Researcher: The target is a nuclear transport factor 2 family protein from Mycobacterium avium complex: MNRDLVLSALKRHRELFNAGDRDRWLANLADEPVLEEPVGSAVRRGWEHFAQIFDVVHLTPGLRLPEPDIVVVSGREAAISFKAPAGTDRLTDVVEIFTVGDDGRIAGVRTFIDPEALPT
The starting binder is a nanobody: QVQLQESGGGLVQPGGSLRLSCAASGLTGGVEIASWYRQAPGKERELVATTNVLFGRIQYADSVKGRFTISRDNAKNTVSLQMNSLKPEDTAVYYCNLNVEEEEEGEFYWGQGTQVTVSS

In silico complex, binder last:
Amino acid sequence: MNRDLVLSALKRHRELFNAGDRDRWLANLADEPVLEEPVGSAVRRGWEHFAQIFDVVHLTPGLRLPEPDIVVVSGREAAISFKAPAGTDRLTDVVEIFTVGDDGRIAGVRTFIDPEALPT
Amino acid sequence: QVQLQESGGGLVQPGGSLRLSCAASGLTGGVEIASWYRQAPGKERELVATTNVLFGRIQYADSVKGRFTISRDNAKNTVSLQMNSLKPEDTAVYYCNLNVEEEEEGEFYWGQGTQVTVSS
């Protein structure tokens, strides 16, 4: 039950993001979703922060969230890993922790990116 | 109270230049993301340019890339948008947006907007 709920939420999140479907991507968020990106920066509460990230990332044509290399589900949370450009032409490891609400909507995203991989 | 003062809008002929400025006062924390949005009559507000200190990224909408330059002056808490080679399609109200870290929370602040009109 929780595993399927979480996996479906992650799939919708990635697919809607990659499709550029802003309205449905935002509708897949809880009412007061929490964003910490990267972990250690300000905690951002509310869908508007997610919308800004969506808009910023989509300024780069063709940027897509890849299928995760690792997915671990525990309760209503999941840890995923993937490789992505982090301001360079090289890929770096990214780990994200998702929290999924009872209704299957994304309630939180915490993104780990090694500070050494970020441009200076 | 945080206040954003935008300036530099006006009427200009196609091919001309304008420099928009957004000065912030009353900030208790650091600006993490600074952006310019615009809204043309009858259209949705759109992201034009953004600078994200945390990821070391400066990004532009394709429609303005190569013509617009966003910059920050942290000492003055000022964000600017240099707009060159202006086209009638650039006519819009331009809004400054700051995403500020205050007590480990992210807060949005919006300017009131400045009109840019490009007409022959």
What site does it cover?

Modeller: Numbering each chain sequentially, CDR3 lies along the target's Val43 to Arg45 strand and reaches helical residues His49 and Gln52. The framework covers target Asp55, Val56 and Leu59, while CDR2 meets a loop patch around target Glu37, Pro38 and Ile113. All structures and outcomes here are computed, not measured.

Researcher: The first step is Glu104 to Gly, in CDR3.

Modeller: It outperforms the start in silico and becomes the current lead. Either residue makes a backbone hydrogen bond with target Val43, so the contacts don't explain the gain. Glycine may let the loop turn with less strain.

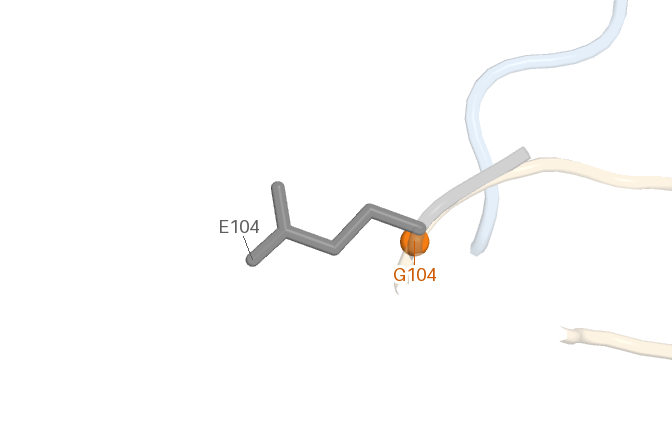
Glu104 to Gly, old in gray and new in orange, with no target residue (blue in other close-ups) near enough to draw. In every panel, a dashed line is a polar contact in that particular model; some don't hold up in repeat predictions, and the text doesn't count them.

Researcher: What about Ile33 to Leu in CDR1, with Glu101 to Asp in CDR3?

Modeller: No change is expected, so neither is kept. Leucine sits more snugly against target Gln52, and aspartate still touches target Ala42, but CDR2 loses contacts with target Glu37 and Pro38.

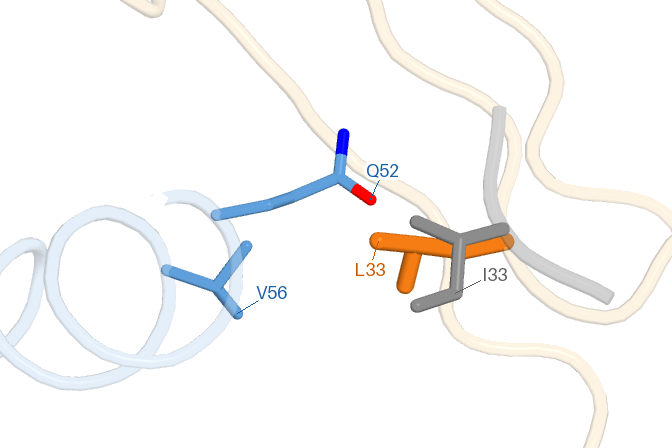
Ile33 to Leu, beside target Gln52 and Val56.

Researcher: And Ile33 to Arg, Gly56 to Ser in CDR2, and Gly106 to Arg in CDR3?

Modeller: That set underperforms badly in silico and is dropped. Both arginines add hydrogen bonds, but they put positive charge near target Arg44, which probably repels them. The serine finds no stable partner, and CDR2 loses contacts with target Glu37, Pro38 and Ser41.

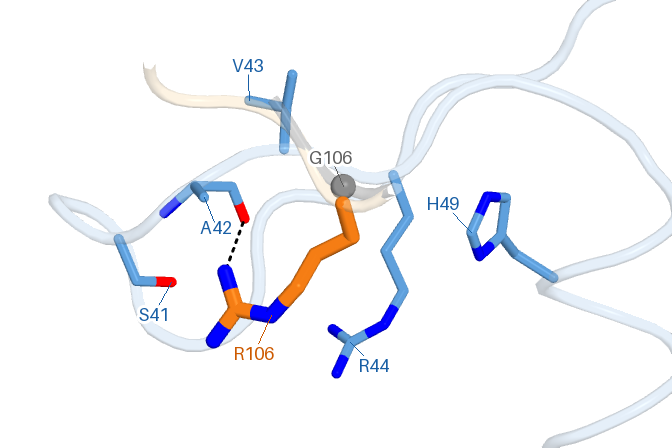
Gly106 to Arg, with target Ala42, Val43, Arg44 and His49.

Researcher: What does Glu105 to Gly do in CDR3?

Modeller: It is expected to hurt, so glutamate stays. The salt bridge to target Arg45 disappears and CDR2's contacts rearrange. The cause need not be charge: three consecutive glycines may leave the binder's loop too floppy.

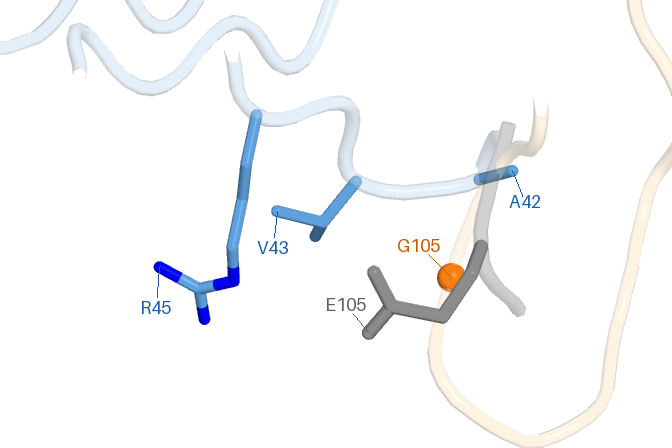
Glu105 to Gly, near target Ala42, Val43 and Arg45.

Researcher: Next, Phe55 to Tyr and Gly56 to Asn in CDR2, plus Phe108 to Asn in CDR3.

Modeller: Together they are expected to help, and all join the current lead. Tyrosine keeps the ring's contacts with target Glu37, Pro38, Ile113 and Leu118, while binder Asn56 only grazes the target. Binder Asn108 replaces packing against target Glu48 and Gln52 with hydrogen bonds, plausibly suiting that polar surface. Binder Trp110 also bonds to that glutamate, though a few contacts elsewhere go. No single edit can take the credit.

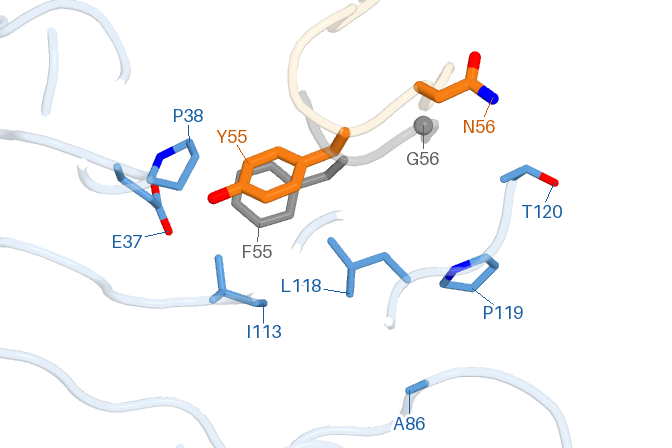
Phe55 to Tyr and Gly56 to Asn, among target Glu37, Pro38, Ile113, Leu118 and Thr120.

Researcher: How do Tyr55 to Leu, Arg57 to Pro and Glu105 to Pro fare?

Modeller: They underperform the current lead by a wide margin in silico. The binder shifts, the leucine moves off the tyrosine's patch toward target Thr92 and Ala117, and the bridge to target Arg45 breaks. Neither proline holds a contact, and they may distort CDR2 and CDR3.

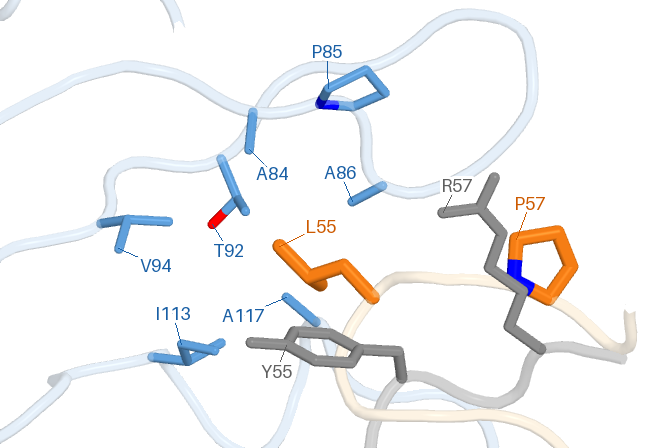
Tyr55 to Leu and Arg57 to Pro near target Thr92, Ile113 and Ala117, with the old binder overlaid on the new pose.

Researcher: And Leu54 to Ser, in CDR2?

Modeller: The prediction is level, so leucine stays. Serine keeps target Pro38 but lets go of Ser41, while binder Glu32 gains a hydrogen bond to the backbone of target Ala42. Bulk seems dispensable here.

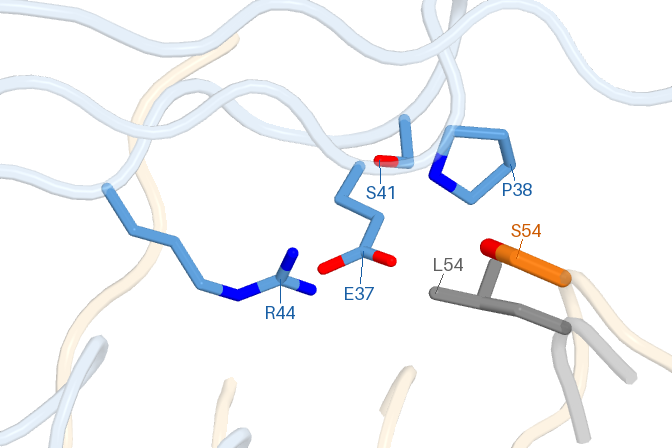
Leu54 to Ser, beside target Pro38 and Ser41.

Researcher: This step pairs Gln59 to Val in CDR2 with Gly106 to Ile.

Modeller: It ties in silico and isn't adopted. Valine trades a hydrogen bond to the backbone of target Val56 for contact with target Leu59. Isoleucine preserves the backbone bond to target Val43 and rests against Ala42, Arg44 and His49, so a side chain can fit. Packing lost elsewhere may offset that.

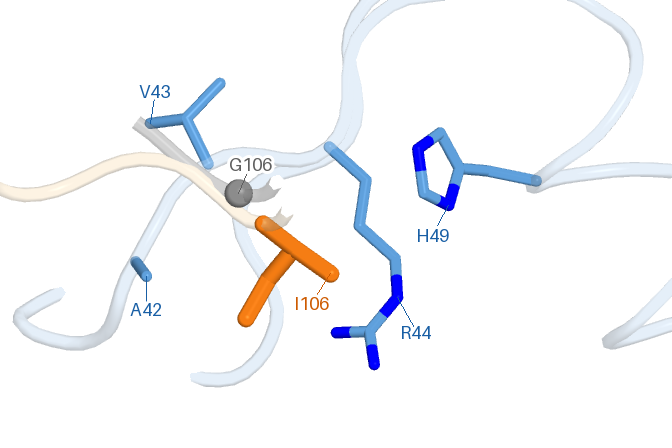
Gly106 to Ile, with target Ala42, Val43, Arg44 and His49.

Researcher: What of Glu32 to Arg in CDR1, Thr50 to Ile in CDR2, and Gly106 to Pro?

Modeller: They are expected to hurt severely and are discarded. No reliable pose emerges, so any explanation is inference. Arginine turns a salt bridge with target Arg44 into likely repulsion, and proline lacks the amide hydrogen that pairing with target Val43 may need. Isoleucine's effect near target Val56 can't be separated out.

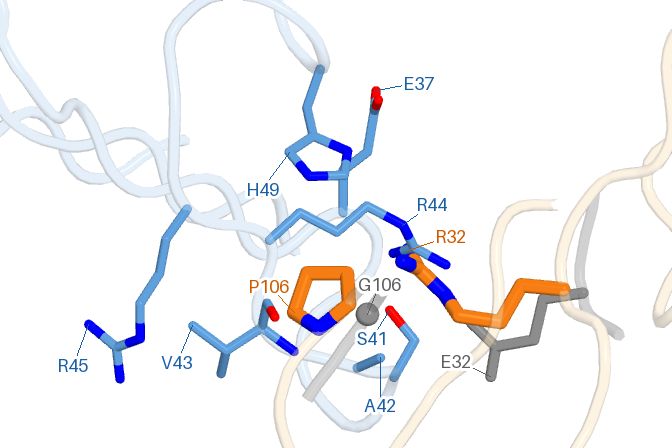
Gly106 to Pro and Glu32 to Arg, overlaid on the earlier pose near target Val43 and Arg44.

Researcher: Within CDR3, consider Asn99 to Leu, Glu103 to Asp and Asn108 to Phe.

Modeller: The expected effect is neutral, and the current lead stands. Leucine still touches target Arg44 but gives up hydrogen bonds to it and His49. Phenylalanine returns to packing against target Glu48 and Gln52, and binder position 103 remains free. Binder Glu32 also loses its salt bridge, and the contacts don't show why these polar losses cost so little.

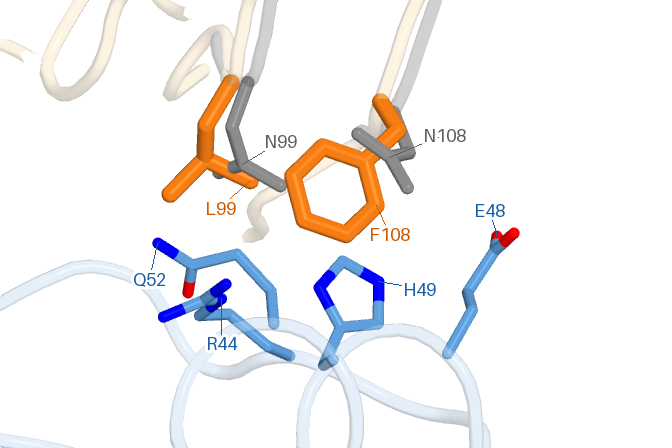
Asn108 to Phe and Asn99 to Leu, facing target Arg44, Glu48, His49 and Gln52.

Researcher: And Thr50 to Gly with Tyr55 to Leu?

Modeller: The pair underperforms in silico and is set aside. Glycine gives up target Val56, and leucine reaches target Pro38 and Leu118 but no longer Glu37 or Ile113. The smaller residues probably leave surface uncovered, and hydrogen bonds to target Glu48 also go.

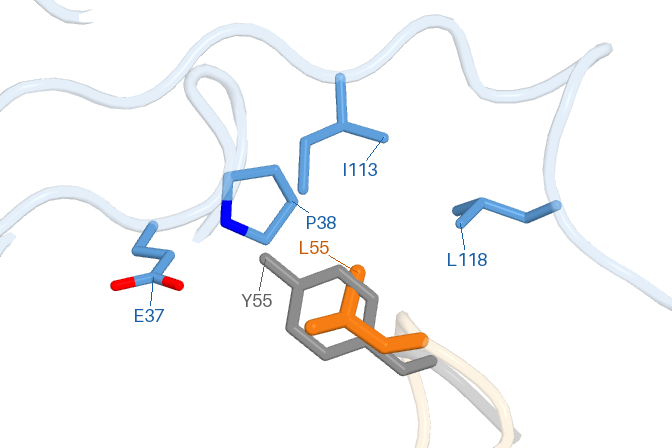
Tyr55 to Leu, among target Glu37, Pro38, Ile113 and Leu118.

Researcher: What about Tyr55 to Arg with Asn56 to Pro?

Modeller: This is expected to hurt, so neither carries forward. Arginine forms a salt bridge with target Glu37 but loses Pro38 and Ile113, suggesting that covering this largely nonpolar patch matters more than pairing its charge. The proline only skims the target, though it could also strain the loop.

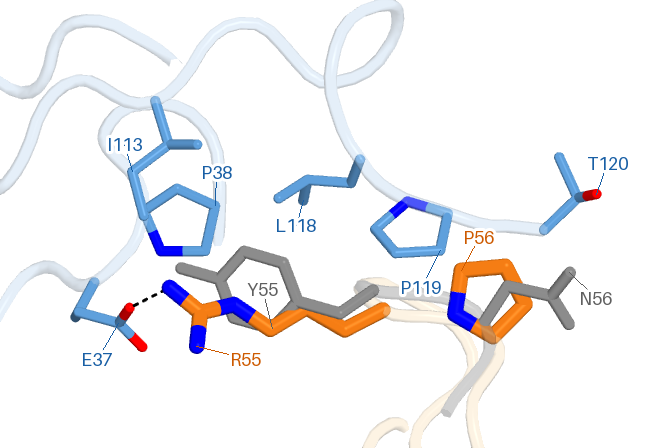
Tyr55 to Arg and Asn56 to Pro, with target Glu37, Leu118, Pro119 and Thr120.

Researcher: Next, Thr50 to Arg, with Asn97 to Leu in CDR3.

Modeller: That design outperforms in silico and takes over as the current lead. Arginine lies against target Val56 as threonine did, and leucine replaces a hydrogen bond to target Gln52 with packing. Framework Tyr37 gains a hydrogen bond to target Asp55, and binder Gln59 settles against target Val56, while bonds to target Glu48 are lost. A closer fit along the helix may be responsible, but neither edit is isolated.

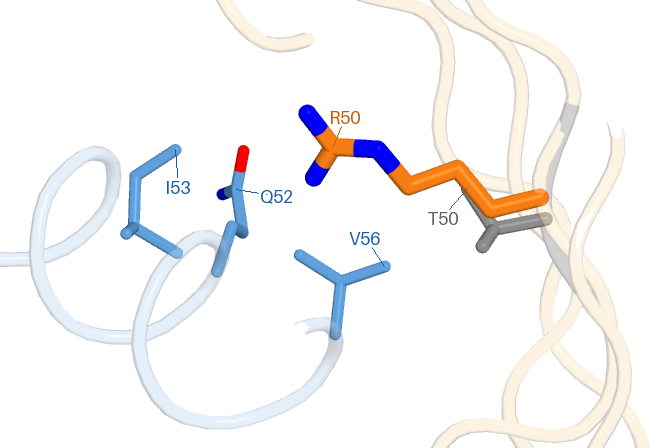
Thr50 to Arg, beside target Gln52, Ile53 and Val56.

Researcher: How does Glu105 to Leu compare?

Modeller: It makes no appreciable difference in silico, so glutamate remains. Leucine only brushes the strand and forfeits the salt bridge to target Arg45. That bridge therefore looks optional, which fits flexibility as glycine's problem here.

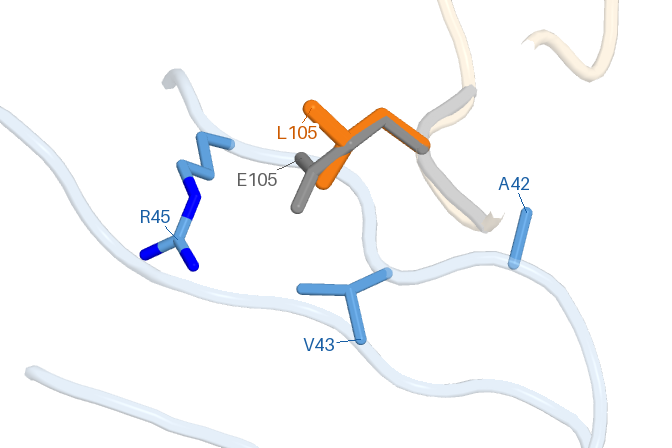
Glu105 to Leu, near target Ala42, Val43 and Arg45.

Researcher: And Leu54 to Thr with Tyr55 to Asn?

Modeller: They are expected to hurt greatly and aren't kept. Neither residue holds onto the target's loop patch, and binder Tyr37 and Asn99 lose contacts too. Since serine is tolerated at binder position 54, the missing ring is the likelier cause.

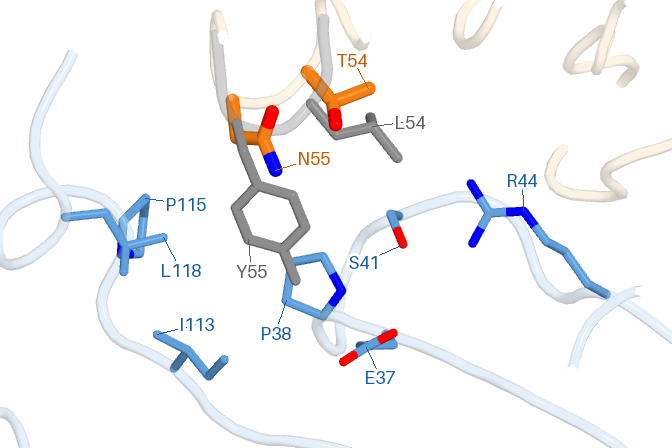
Tyr55 to Asn and Leu54 to Thr, with target Glu37, Pro38, Ser41 and Ile113.

Researcher: What does Asn99 to Tyr do?

Modeller: It underperforms sharply in silico and is rejected. Asparagine hydrogen-bonds to target Arg44 and His49, whereas the variant can't be placed with confidence. Leucine is tolerated there alongside other edits, so the ring's bulk is a likelier problem than lost bonds.

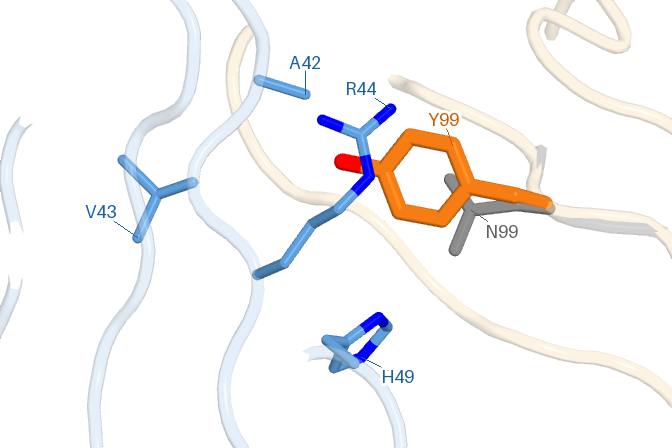
Asn99 to Tyr, overlaid on the earlier pose beside target Arg44 and His49.

Researcher: Which design comes out best overall?

Modeller: The one carrying Thr50 to Arg, Phe55 to Tyr, Gly56 to Asn, Asn97 to Leu, Glu104 to Gly and Phe108 to Asn. It far outperforms the start in silico, with a confidently predicted interface: QVQLQESGGGLVQPGGSLRLSCAASGLTGGVEIASWYRQAPGKERELVARTNVLYNRIQYADSVKGRFTISRDNAKNTVSLQMNSLKPEDTAVYYCLLNVEEEGEGENYWGQGTQVTVSS

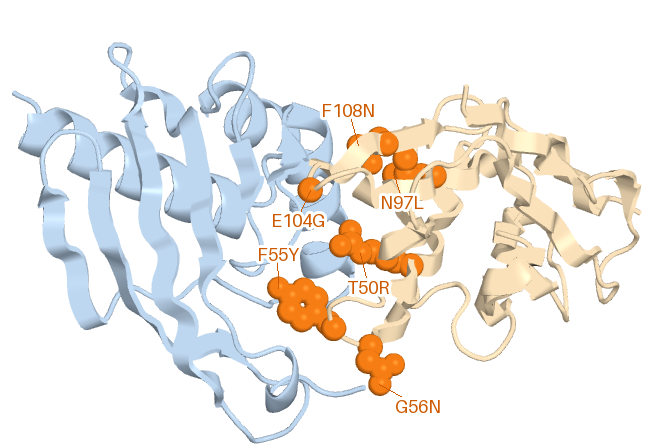
The final complex, with the target pale blue, the binder pale orange and side chains changed from the start as orange spheres.

Researcher: So what does this target want from a binder?

Modeller: On the loop patch, the predictions favor an aromatic ring at binder position 55. The final tyrosine covers target Pro38, Ile113, Pro115 and Leu118 and hydrogen-bonds to Glu37.

Along the strand, they favor backbone pairing with target Val43 through binder Gly104 and Gly106, though the latter also accepts isoleucine. Target Arg44 is met by acidic Glu32 and modestly sized Asn99 from the binder. On the helix, they favor binder Arg50 and Leu97 together, packed against target Val56 and Gln52, with framework Tyr37 and Leu47 alongside.

They disfavor a bulky ring at binder position 99 and a further glycine at 105. Judging from combined edits, they also disfavor removing the ring at 55, putting proline in the contacting loops, and bringing positive charge near target Arg44.